Target, an SRPBCC family protein from an Acidimicrobiaceae bacterium (possibly a single domain of it): MPTLELVTAEFMDSASFRIETEVTVMAPIGACWELIADQASWLQWFDNMSSVDATPWLWTEPGQTRVVKVNGLKVHEEAISLIPEQEYAFAIRKWSLPIAKKAAEGIRLEDRTDGGSPRTTLTYIGAFEPTFVGKLAQKILTKQLTAAWGPALKNLGELAAANASE

Starting binder, a nanobody (VHH): EVQLAESGGGLVEPGGSLRLSCAASGRTFGIISMGWGRQAPGKQRELVATILDDGSTIYVDSVKGRFTISRDNAKNTVYLQMNSLKPEDTAVYYCNALRNLGYLNFESSWGQGTQVTVSS

Backbone model:
């Protein structure tokens, strides 16, 4: 399984191929963050993820790692930005897909509370430097990733709202 | 596995035209794009044109307005119409097919290539 070059958080904004999926959810930003930071919760709101193995289990700083399985694809990930209630981002370090030389993903949060009604805008970002094959597949990758990330953010928002009303 | 058979290459004068074709056979279920790359001597293979299963097309800037990709779905065949050919278009042209095997799981197949030479 090939190892990808480690990128920094700046790659999230500078990459030539970026995909964004944005959802506004009716939940407080703190509840959203608590779920994103909780490794086990990903199995509840990210439908296609079947396992998470993190070291350490709670990420507190960049450089910490996890291995996830998404639709049978094993992905080794390394934290690159952990800013509470703002940004949770990680680099892809190993996977079997020949589509990118560098890859990072993350979720950004923005508080949009209006008149006491809690609202959070969640943006799931994928940032890639594609291989030749990846360049050919850009439209298809955008479609597949958007189709997965949109529902995941909605599920996260629903779970966060439920947690907050207890 | 997908097998790809290219044809239509040759020698042509600057300003001339050629039409490449590529037929796919074998495991063609799940093909989501077909297209063309090219490789000149001593250079890296570059993307030329791609057509997706929804009919949308992608071209590298250097061929826009001169090359047209099209598909005959009944025959699993794609065509590259190359007009206004220039010496810098000289290369081996390779057909490519991309199969979707599932979420973020792709299989890329290449043909053996057909030579295009543009020479005065």
């Amino acid at each position: 399984m090939p190892t990808l070059e480690l990128v920094t958080a700046e790659f999230m904004d500078s990459a030539s191929f970026r995909i964004e999926t944005e959802v506004t959810v009716m939940a407080p930003i703190g509840a959203c963050w608590e779920l994103i930071a909780d490794q086990a919760s990903w199995l509840q709101w990210f439908d296609n993820m079947s396992s998470v193995d993190a070291t350490p289990w709670l990420w507190t700083e960049p450089g910490q790692t996890r291995v996830v399985k998404v639709n049978g694809l094993k992905v080794h990930e390394e934290a690159i930005s952990l800013i509470p209630e703002q940004e949770y981002a990680f680099a892809i370090r190993k996977w079997s897909l020949p589509i990118a030389k560098k890859a990072a993903e993350g979720i950004r949060l923005e508080d949009r509370t209006d008149g006491g009604s809690p609202r959070t805008t969640l943006t799931y970002i994928g940032a890639f430097e594609p291989t030749f094959v990846g360049k050919l597949a850009q439209k298809i990758l955008t479609k597949q990733l958007t189709a997965a990330w949109g529902p995941a953010l909605k599920n996260l928002g629903e779970l966060a709202a439920a947690n907050a009303s207890e | 596995e997908v097998q790809l058979a290219e044809s239509g290459g040759g020698l042509v004068e600057p300003g001339g035209s050629l039409r490449l074709s590529c037929a796919a056979s074998g495991r063609t279920f799940g093909i989501i794009s077909m297209g063309w790359g090219r490789q000149a001597p001593g250079k890296q293979r570059e993307l030329v044109a791609t057509i997706l299963d929804d009919g949308s097309t992608i071209y590298v800037d250097s061929v826009k307005g001169r090359f047209t990709i099209s598909r005959d779905n009944a025959k699993n065949t794609v065509y590259l119409q190359m007009n206004s050919l220039k010496p810098e278009d000289t290369a081996v042209y390779y057909c490519n097919a991309l199969r979707n095997l599932g979420y973020l799981n792709f299989e890329s197949s290449w043909g053996q290539g057909t030579q295009v030479t543009v020479s005065s």

The site consisted mainly of a helical stretch of the target from F132 to A148, joined by strand residues V70 and L73 and loop residues N71, L97 and I99. Residues are numbered sequentially along each chain, not by an antibody scheme. All structures were computed, and each effect described here reflects how a modelled interface was rated rather than any measurement.

In the starting complex, the binder's framework residues L47 and W110 lay against target F132, its CDR1 residue I32 against target I140, and its CDR2 residue L52 against target K139. CDR3 contributed L98, N100, Y103, L104 and F106. Each step was made on, and compared with, the best design up to that point, called the parent.

In step 1, T50S in CDR2 was predicted to be beneficial. Both threonine and serine only grazed target L136, while binder Y103 lost its packing against target V70 and L145. These contacts did not explain the gain, although removing a methyl group may have let the binder settle more comfortably against the helix. T50S was carried forward.

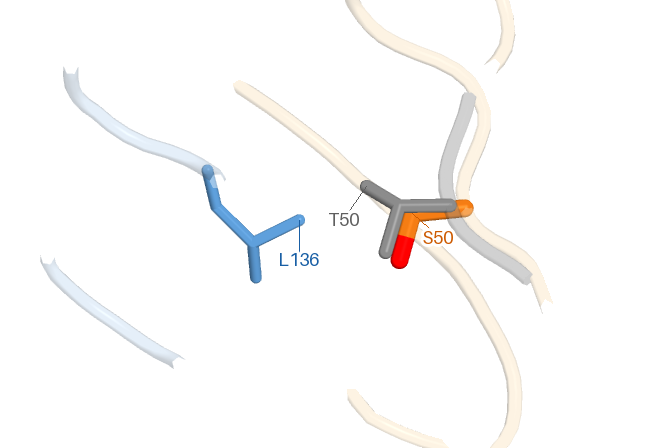
T50S near target L136, with the earlier binder overlaid on the new pose, the old side chain in gray, the new one in orange and target residues in blue. These views use one predicted model apiece and draw its polar contacts as dashes; a bond that most other predictions lack is treated as absent in the text.

Step 2 introduced I58L, also in CDR2, and predicted affinity decreased. Isoleucine had brushed target K135, whereas leucine brushed target L136. The two side chains differ in branching rather than size, so shape may have mattered, but such light contacts offered no firm explanation. The parent was retained.

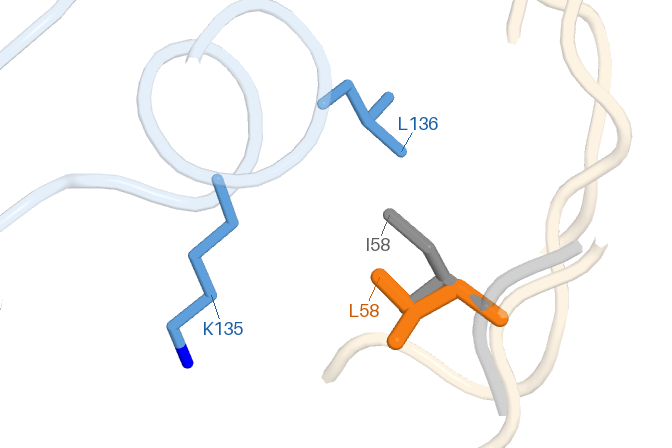
I58L with target K135 and L136.

The CDR3 mutation Y103H, in step 3, was predicted to be strongly deleterious. Tyrosine had packed against target N71, Q144 and A148, but histidine kept only a faint contact with N71. Binder L104 gained packing on target Q144, while binder N100 lost its hydrogen bond to that residue. The smaller, more polar ring apparently could not cover the same surface.

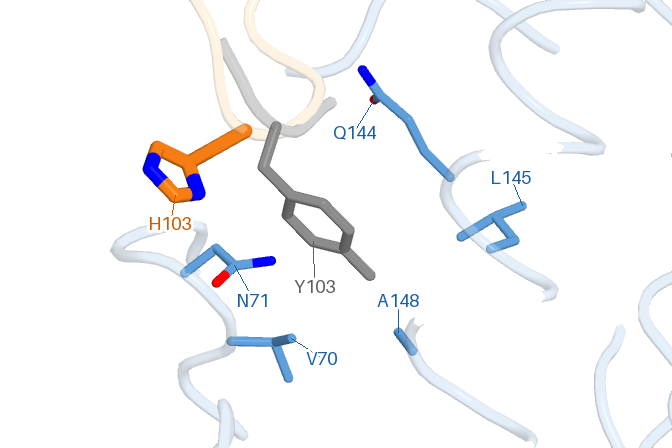
Y103H with target V70, N71, Q144, L145 and A148.

With Y103N, step 4 gave what was expected to be a weaker binder. Asparagine held no stable contact with the target. As before, binder L104 moved into contact with target Q144 and the hydrogen bond from binder N100 disappeared. Both replacements suggested a need for a large, less polar ring, though the contacts did not show why asparagine cost less than histidine.

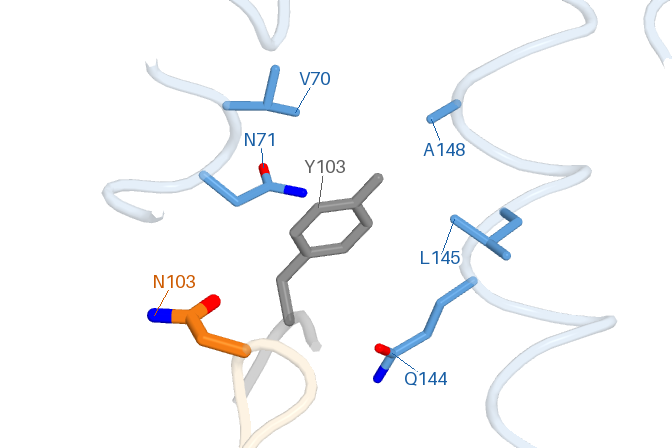
Y103N with target V70, N71, Q144, L145 and A148.

In step 5, L98N in CDR3 was expected to reduce affinity sharply. The leucine had rested on target V133 and L136, and without it the complex could not be modelled with confidence. An amide of similar size would probably be a poor partner for these aliphatic residues, which offer no side-chain hydrogen bonds to repay the loss of water.

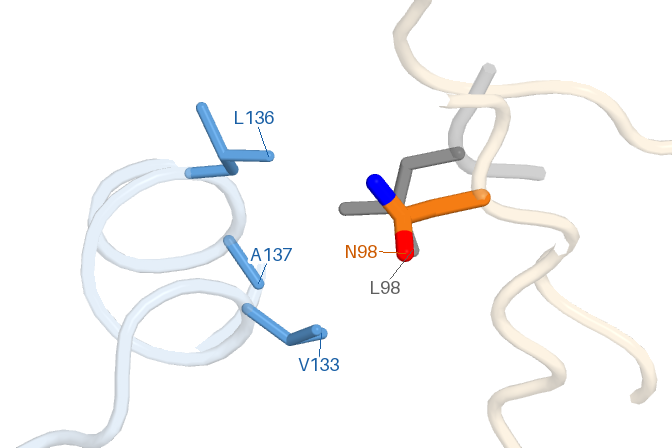
L98N with target V133, L136 and A137.

Step 6 combined CDR1 and CDR3 mutations in S33D/Y103F, and the pair was predicted to be harmful. Aspartate packed against target L136, which serine had only skimmed. Phenylalanine preserved the tyrosine's contacts with target N71, Q144 and A148 and added L145, while binder F106 lost contact with target A137. A charge beside a leucine was a plausible liability, but this step alone could not separate the mutations. Neither was kept.

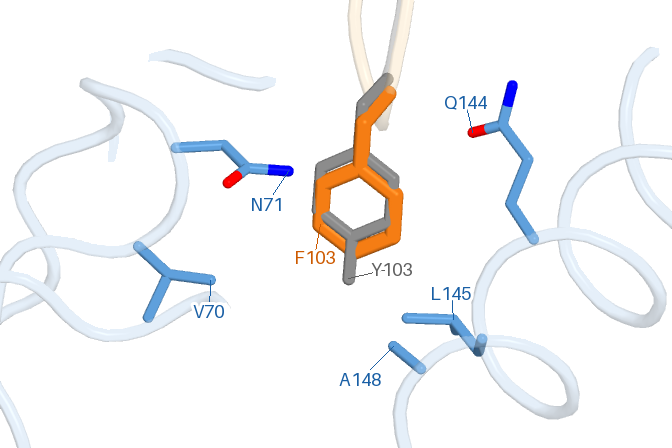
The Y103F mutation of the pair, with target V70, N71, Q144, L145 and A148.

Predicted affinity fell with S33N in step 7. Asparagine replaced the serine's marginal contact with target L136 by packing against it and hydrogen bonding to its backbone. The added contacts thus brought no benefit, perhaps because a larger polar group was costly to accommodate beside the leucine.

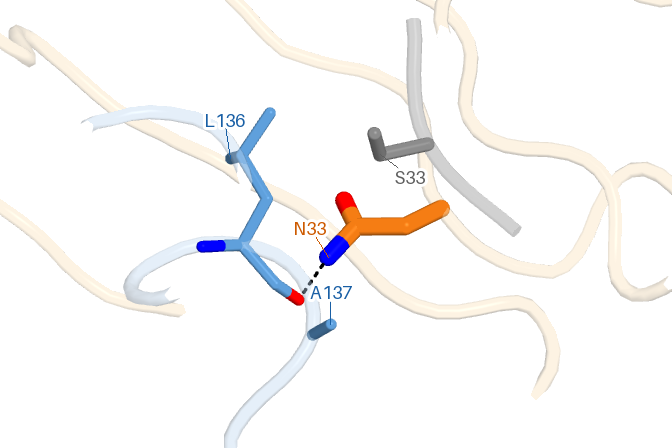
S33N with target L136 and A137.

Step 8 tested N100Y in CDR3, which was predicted to be deleterious. Tyrosine retained the asparagine's packing on target I140 but not its hydrogen bond to target Q144. The backbone hydrogen bond between binder L104 and Q144 was also lost, although L104 now packed against that residue, and binder Y103 left target Q144 and A148. The compact amide seemed to help organize the loop around the glutamine.

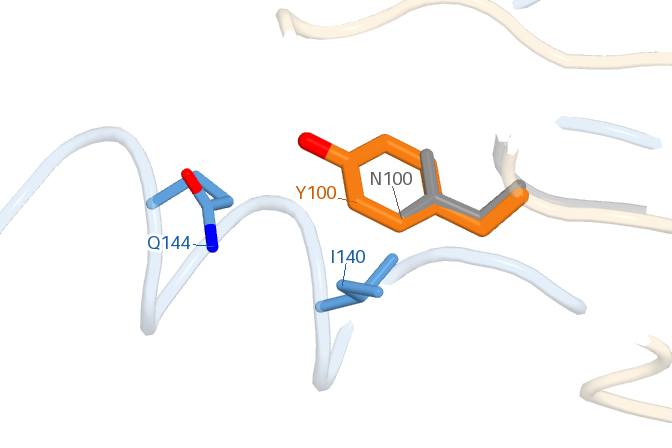
N100Y with target I140 and Q144.

The CDR3 double mutant Y103D/F106I of step 9 was expected to be a much weaker binder. Aspartate kept only target N71 among the tyrosine's partners. Isoleucine made no persistent contact, whereas F106 had packed against target I99, A137, I140 and L141. Binder L104 picked up target L141 and Q144, and binder N100 lost its hydrogen bond. Removing two aromatic rings probably left much of the nonpolar surface uncovered, but their separate contributions were unresolved.

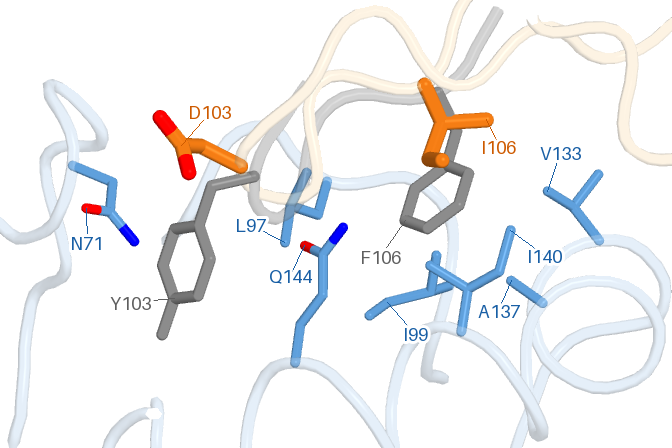
Y103D/F106I with target N71, L97, I99, V133, A137, I140 and Q144.

In step 10, L104S in CDR3 caused a large decrease in predicted affinity. The leucine had packed against target L73, L97 and L145, and its backbone had hydrogen bonded to target Q144. The serine variant yielded no reliable binding arrangement. Because serine has the same backbone groups, the likelier cause was the loss of a hydrophobic anchor among the target's leucines.

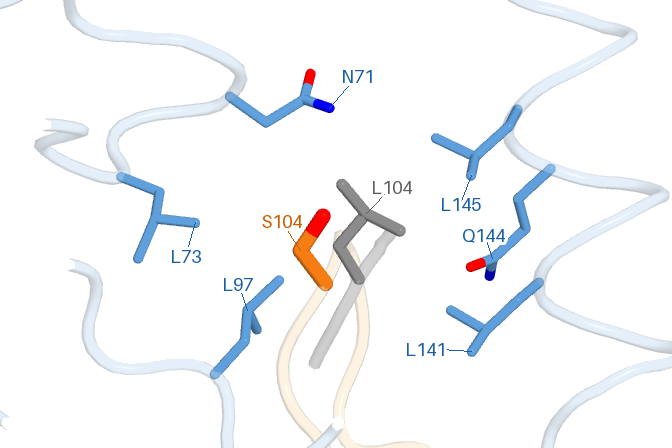
L104S with target N71, L73, L97, L141, Q144 and L145.

Step 11 made Y103F alone, and it was expected to enhance affinity. Phenylalanine contacted target N71, Q144 and A148 just as tyrosine had. The six-membered ring therefore appeared sufficient, and dropping the hydroxyl may have eased its burial. Since step 6 had used the same parent, this result pointed to S33D as the harmful member of that pair. The new parent carried T50S/Y103F.

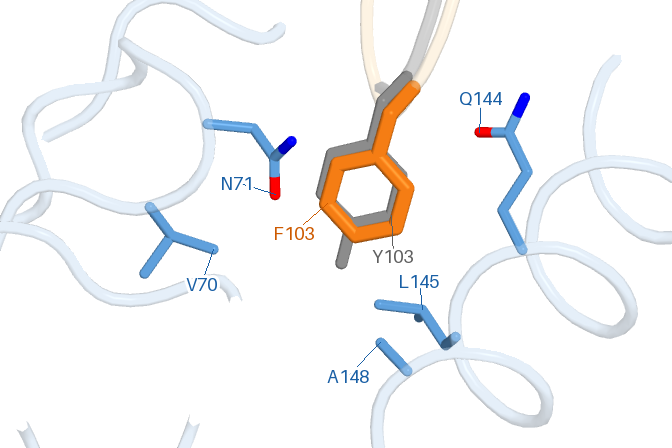
Y103F with target V70, N71, Q144, L145 and A148.

S50I, in step 12, was predicted to be harmful. In this parent, serine packed against target F132 and L136, whereas isoleucine contacted K135 and L136 in a shifted pose. Binder I58 lost target F132 and K135, and binder I32 lost target A137, while binder L52, L98 and W110 gained contacts. Together with step 1, this suggested that position 50 had little room for a β-branched side chain, despite its nonpolar surroundings.

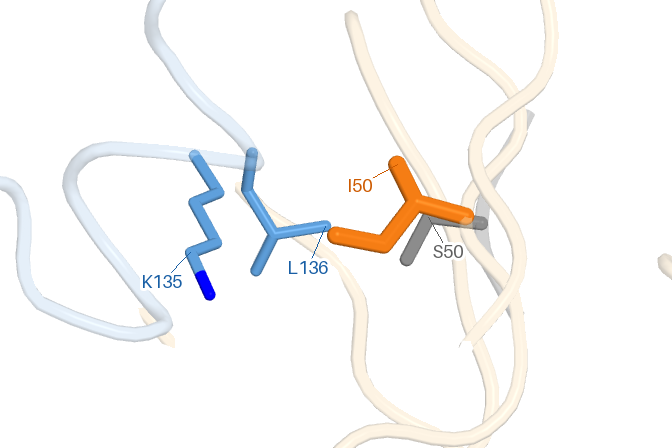
S50I with target K135 and L136, the earlier binder overlaid on the new pose.

Step 13 introduced S33Y, and predicted affinity decreased steeply. Tyrosine packed on target L136, as serine did in this parent. However, binder S50 lost target F132 and L136, and binder I32 lost target A137. New contacts of binder L98 with A137 and binder W110 with F132 did not compensate. Aspartate, asparagine and tyrosine are all larger than serine, so crowding was a reasonable common explanation at position 33.

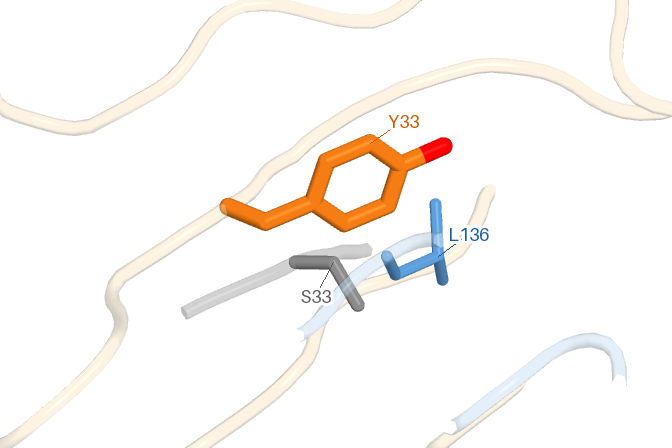
S33Y with target L136.

In step 14, N100R was predicted to be highly deleterious. Arginine only glanced off target I140 and Q144, and the asparagine's hydrogen bond to Q144 was gone. The pose shifted, drawing binder S33 and S50 away from target L136, although binder L52, L98 and W110 gained contacts. As with tyrosine, a longer side chain able to donate hydrogen bonds apparently lacked the geometry to replace the short amide.

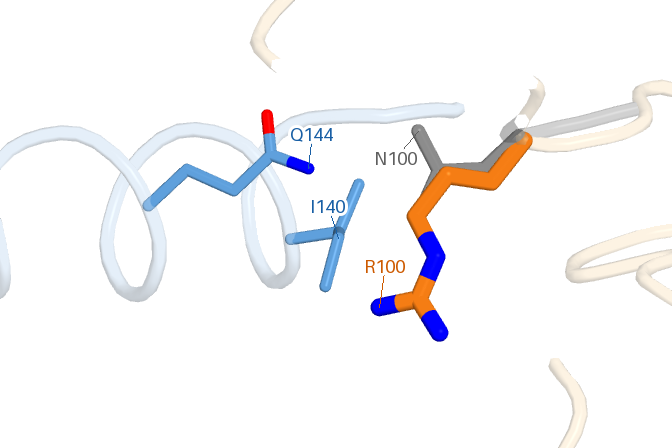
N100R with target I140 and Q144.

F106W, made in step 15, was expected to reduce affinity greatly. Tryptophan retained the phenylalanine's contacts with target I99, A137, I140 and L141 but exchanged L97 for Q144. Binder I32 and S33 lost their packing on target A137 and L136, respectively. The larger ring may have held CDR1 away from the helix. Since isoleucine had lost contact here in step 9, the patch appeared to suit the particular size and shape of phenylalanine.

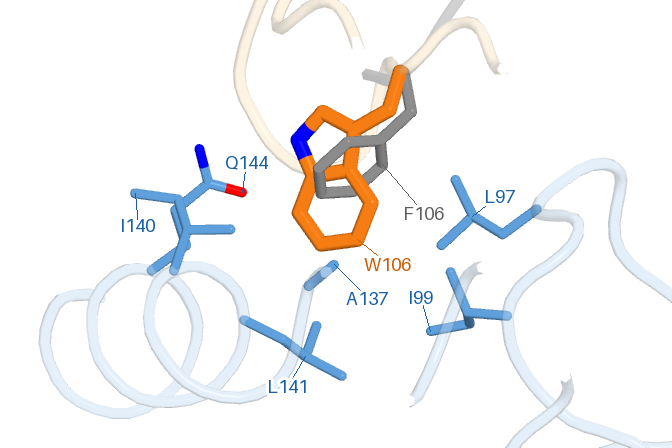
F106W with target L97, I99, A137, I140, L141 and Q144.

Step 16 paired I58V in CDR2 with G102H in CDR3, and I58V/G102H was expected to be a stronger binder. Valine kept the isoleucine's packing on target F132, K135 and L136. Histidine made only light contact with target Q144, to which the glycine backbone had hydrogen bonded, and binder I32 lost target A137. Unlike leucine, valine preserves β-branching, which may have suited position 58. Still, the contacts did not account for the gain, and neither mutation could be credited alone. Both were carried forward.

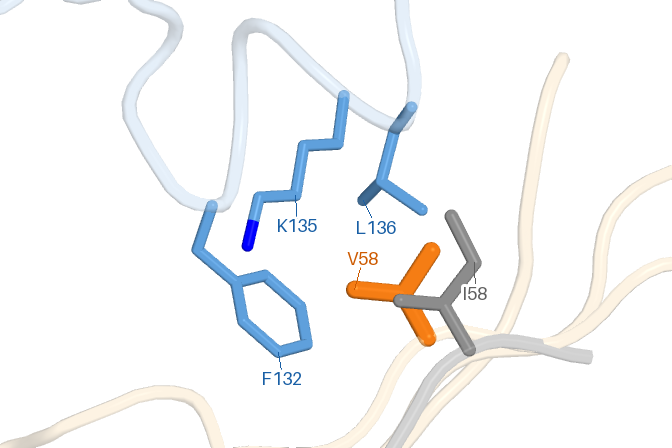
The I58V mutation of the pair, with target F132, K135 and L136.

The best design overall was T50S/I58V/G102H/Y103F. Its interface was modelled with confidence, and its predicted affinity was far higher than that of the starting nanobody.

Final binder: EVQLAESGGGLVEPGGSLRLSCAASGRTFGIISMGWGRQAPGKQRELVASILDDGSTVYVDSVKGRFTISRDNAKNTVYLQMNSLKPEDTAVYYCNALRNLHFLNFESSWGQGTQVTVSS

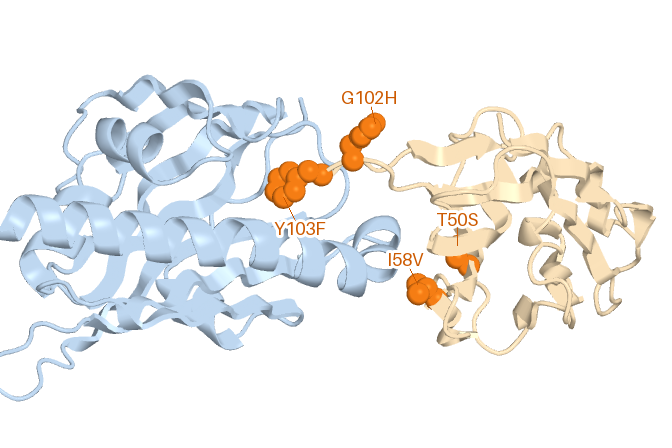
The whole final complex, with the target in pale blue, the binder in pale orange and side chains differing from the start as orange spheres.

Against this target, the predictions favored a closely fitted hydrophobic CDR3: leucine at binder position 98 against target V133 and L136, leucine at 104 against target L97 and L145, and phenylalanine at 106 against target L97, I99, A137, I140 and L141. At binder position 103, phenylalanine was preferred over target N71, Q144 and A148, with tyrosine next. Target Q144 was the main polar partner, hydrogen bonding to binder N100 and the backbone of binder L104.

Near target F132 and L136, the predictions favored small serines at binder positions 33 and 50, with valine at 58 supported only in combination with H102. The final model also placed binder D54 in a salt bridge with target K139, and binder I32, L47, L52 and V60 along the helix, although none of these was varied. The changes to avoid were polar replacements at binder positions 98, 103 and 104, larger side chains at 33, 50, 100 and 106, and leucine at 58. Added bulk or an extra hydrogen bond did not in itself raise predicted affinity.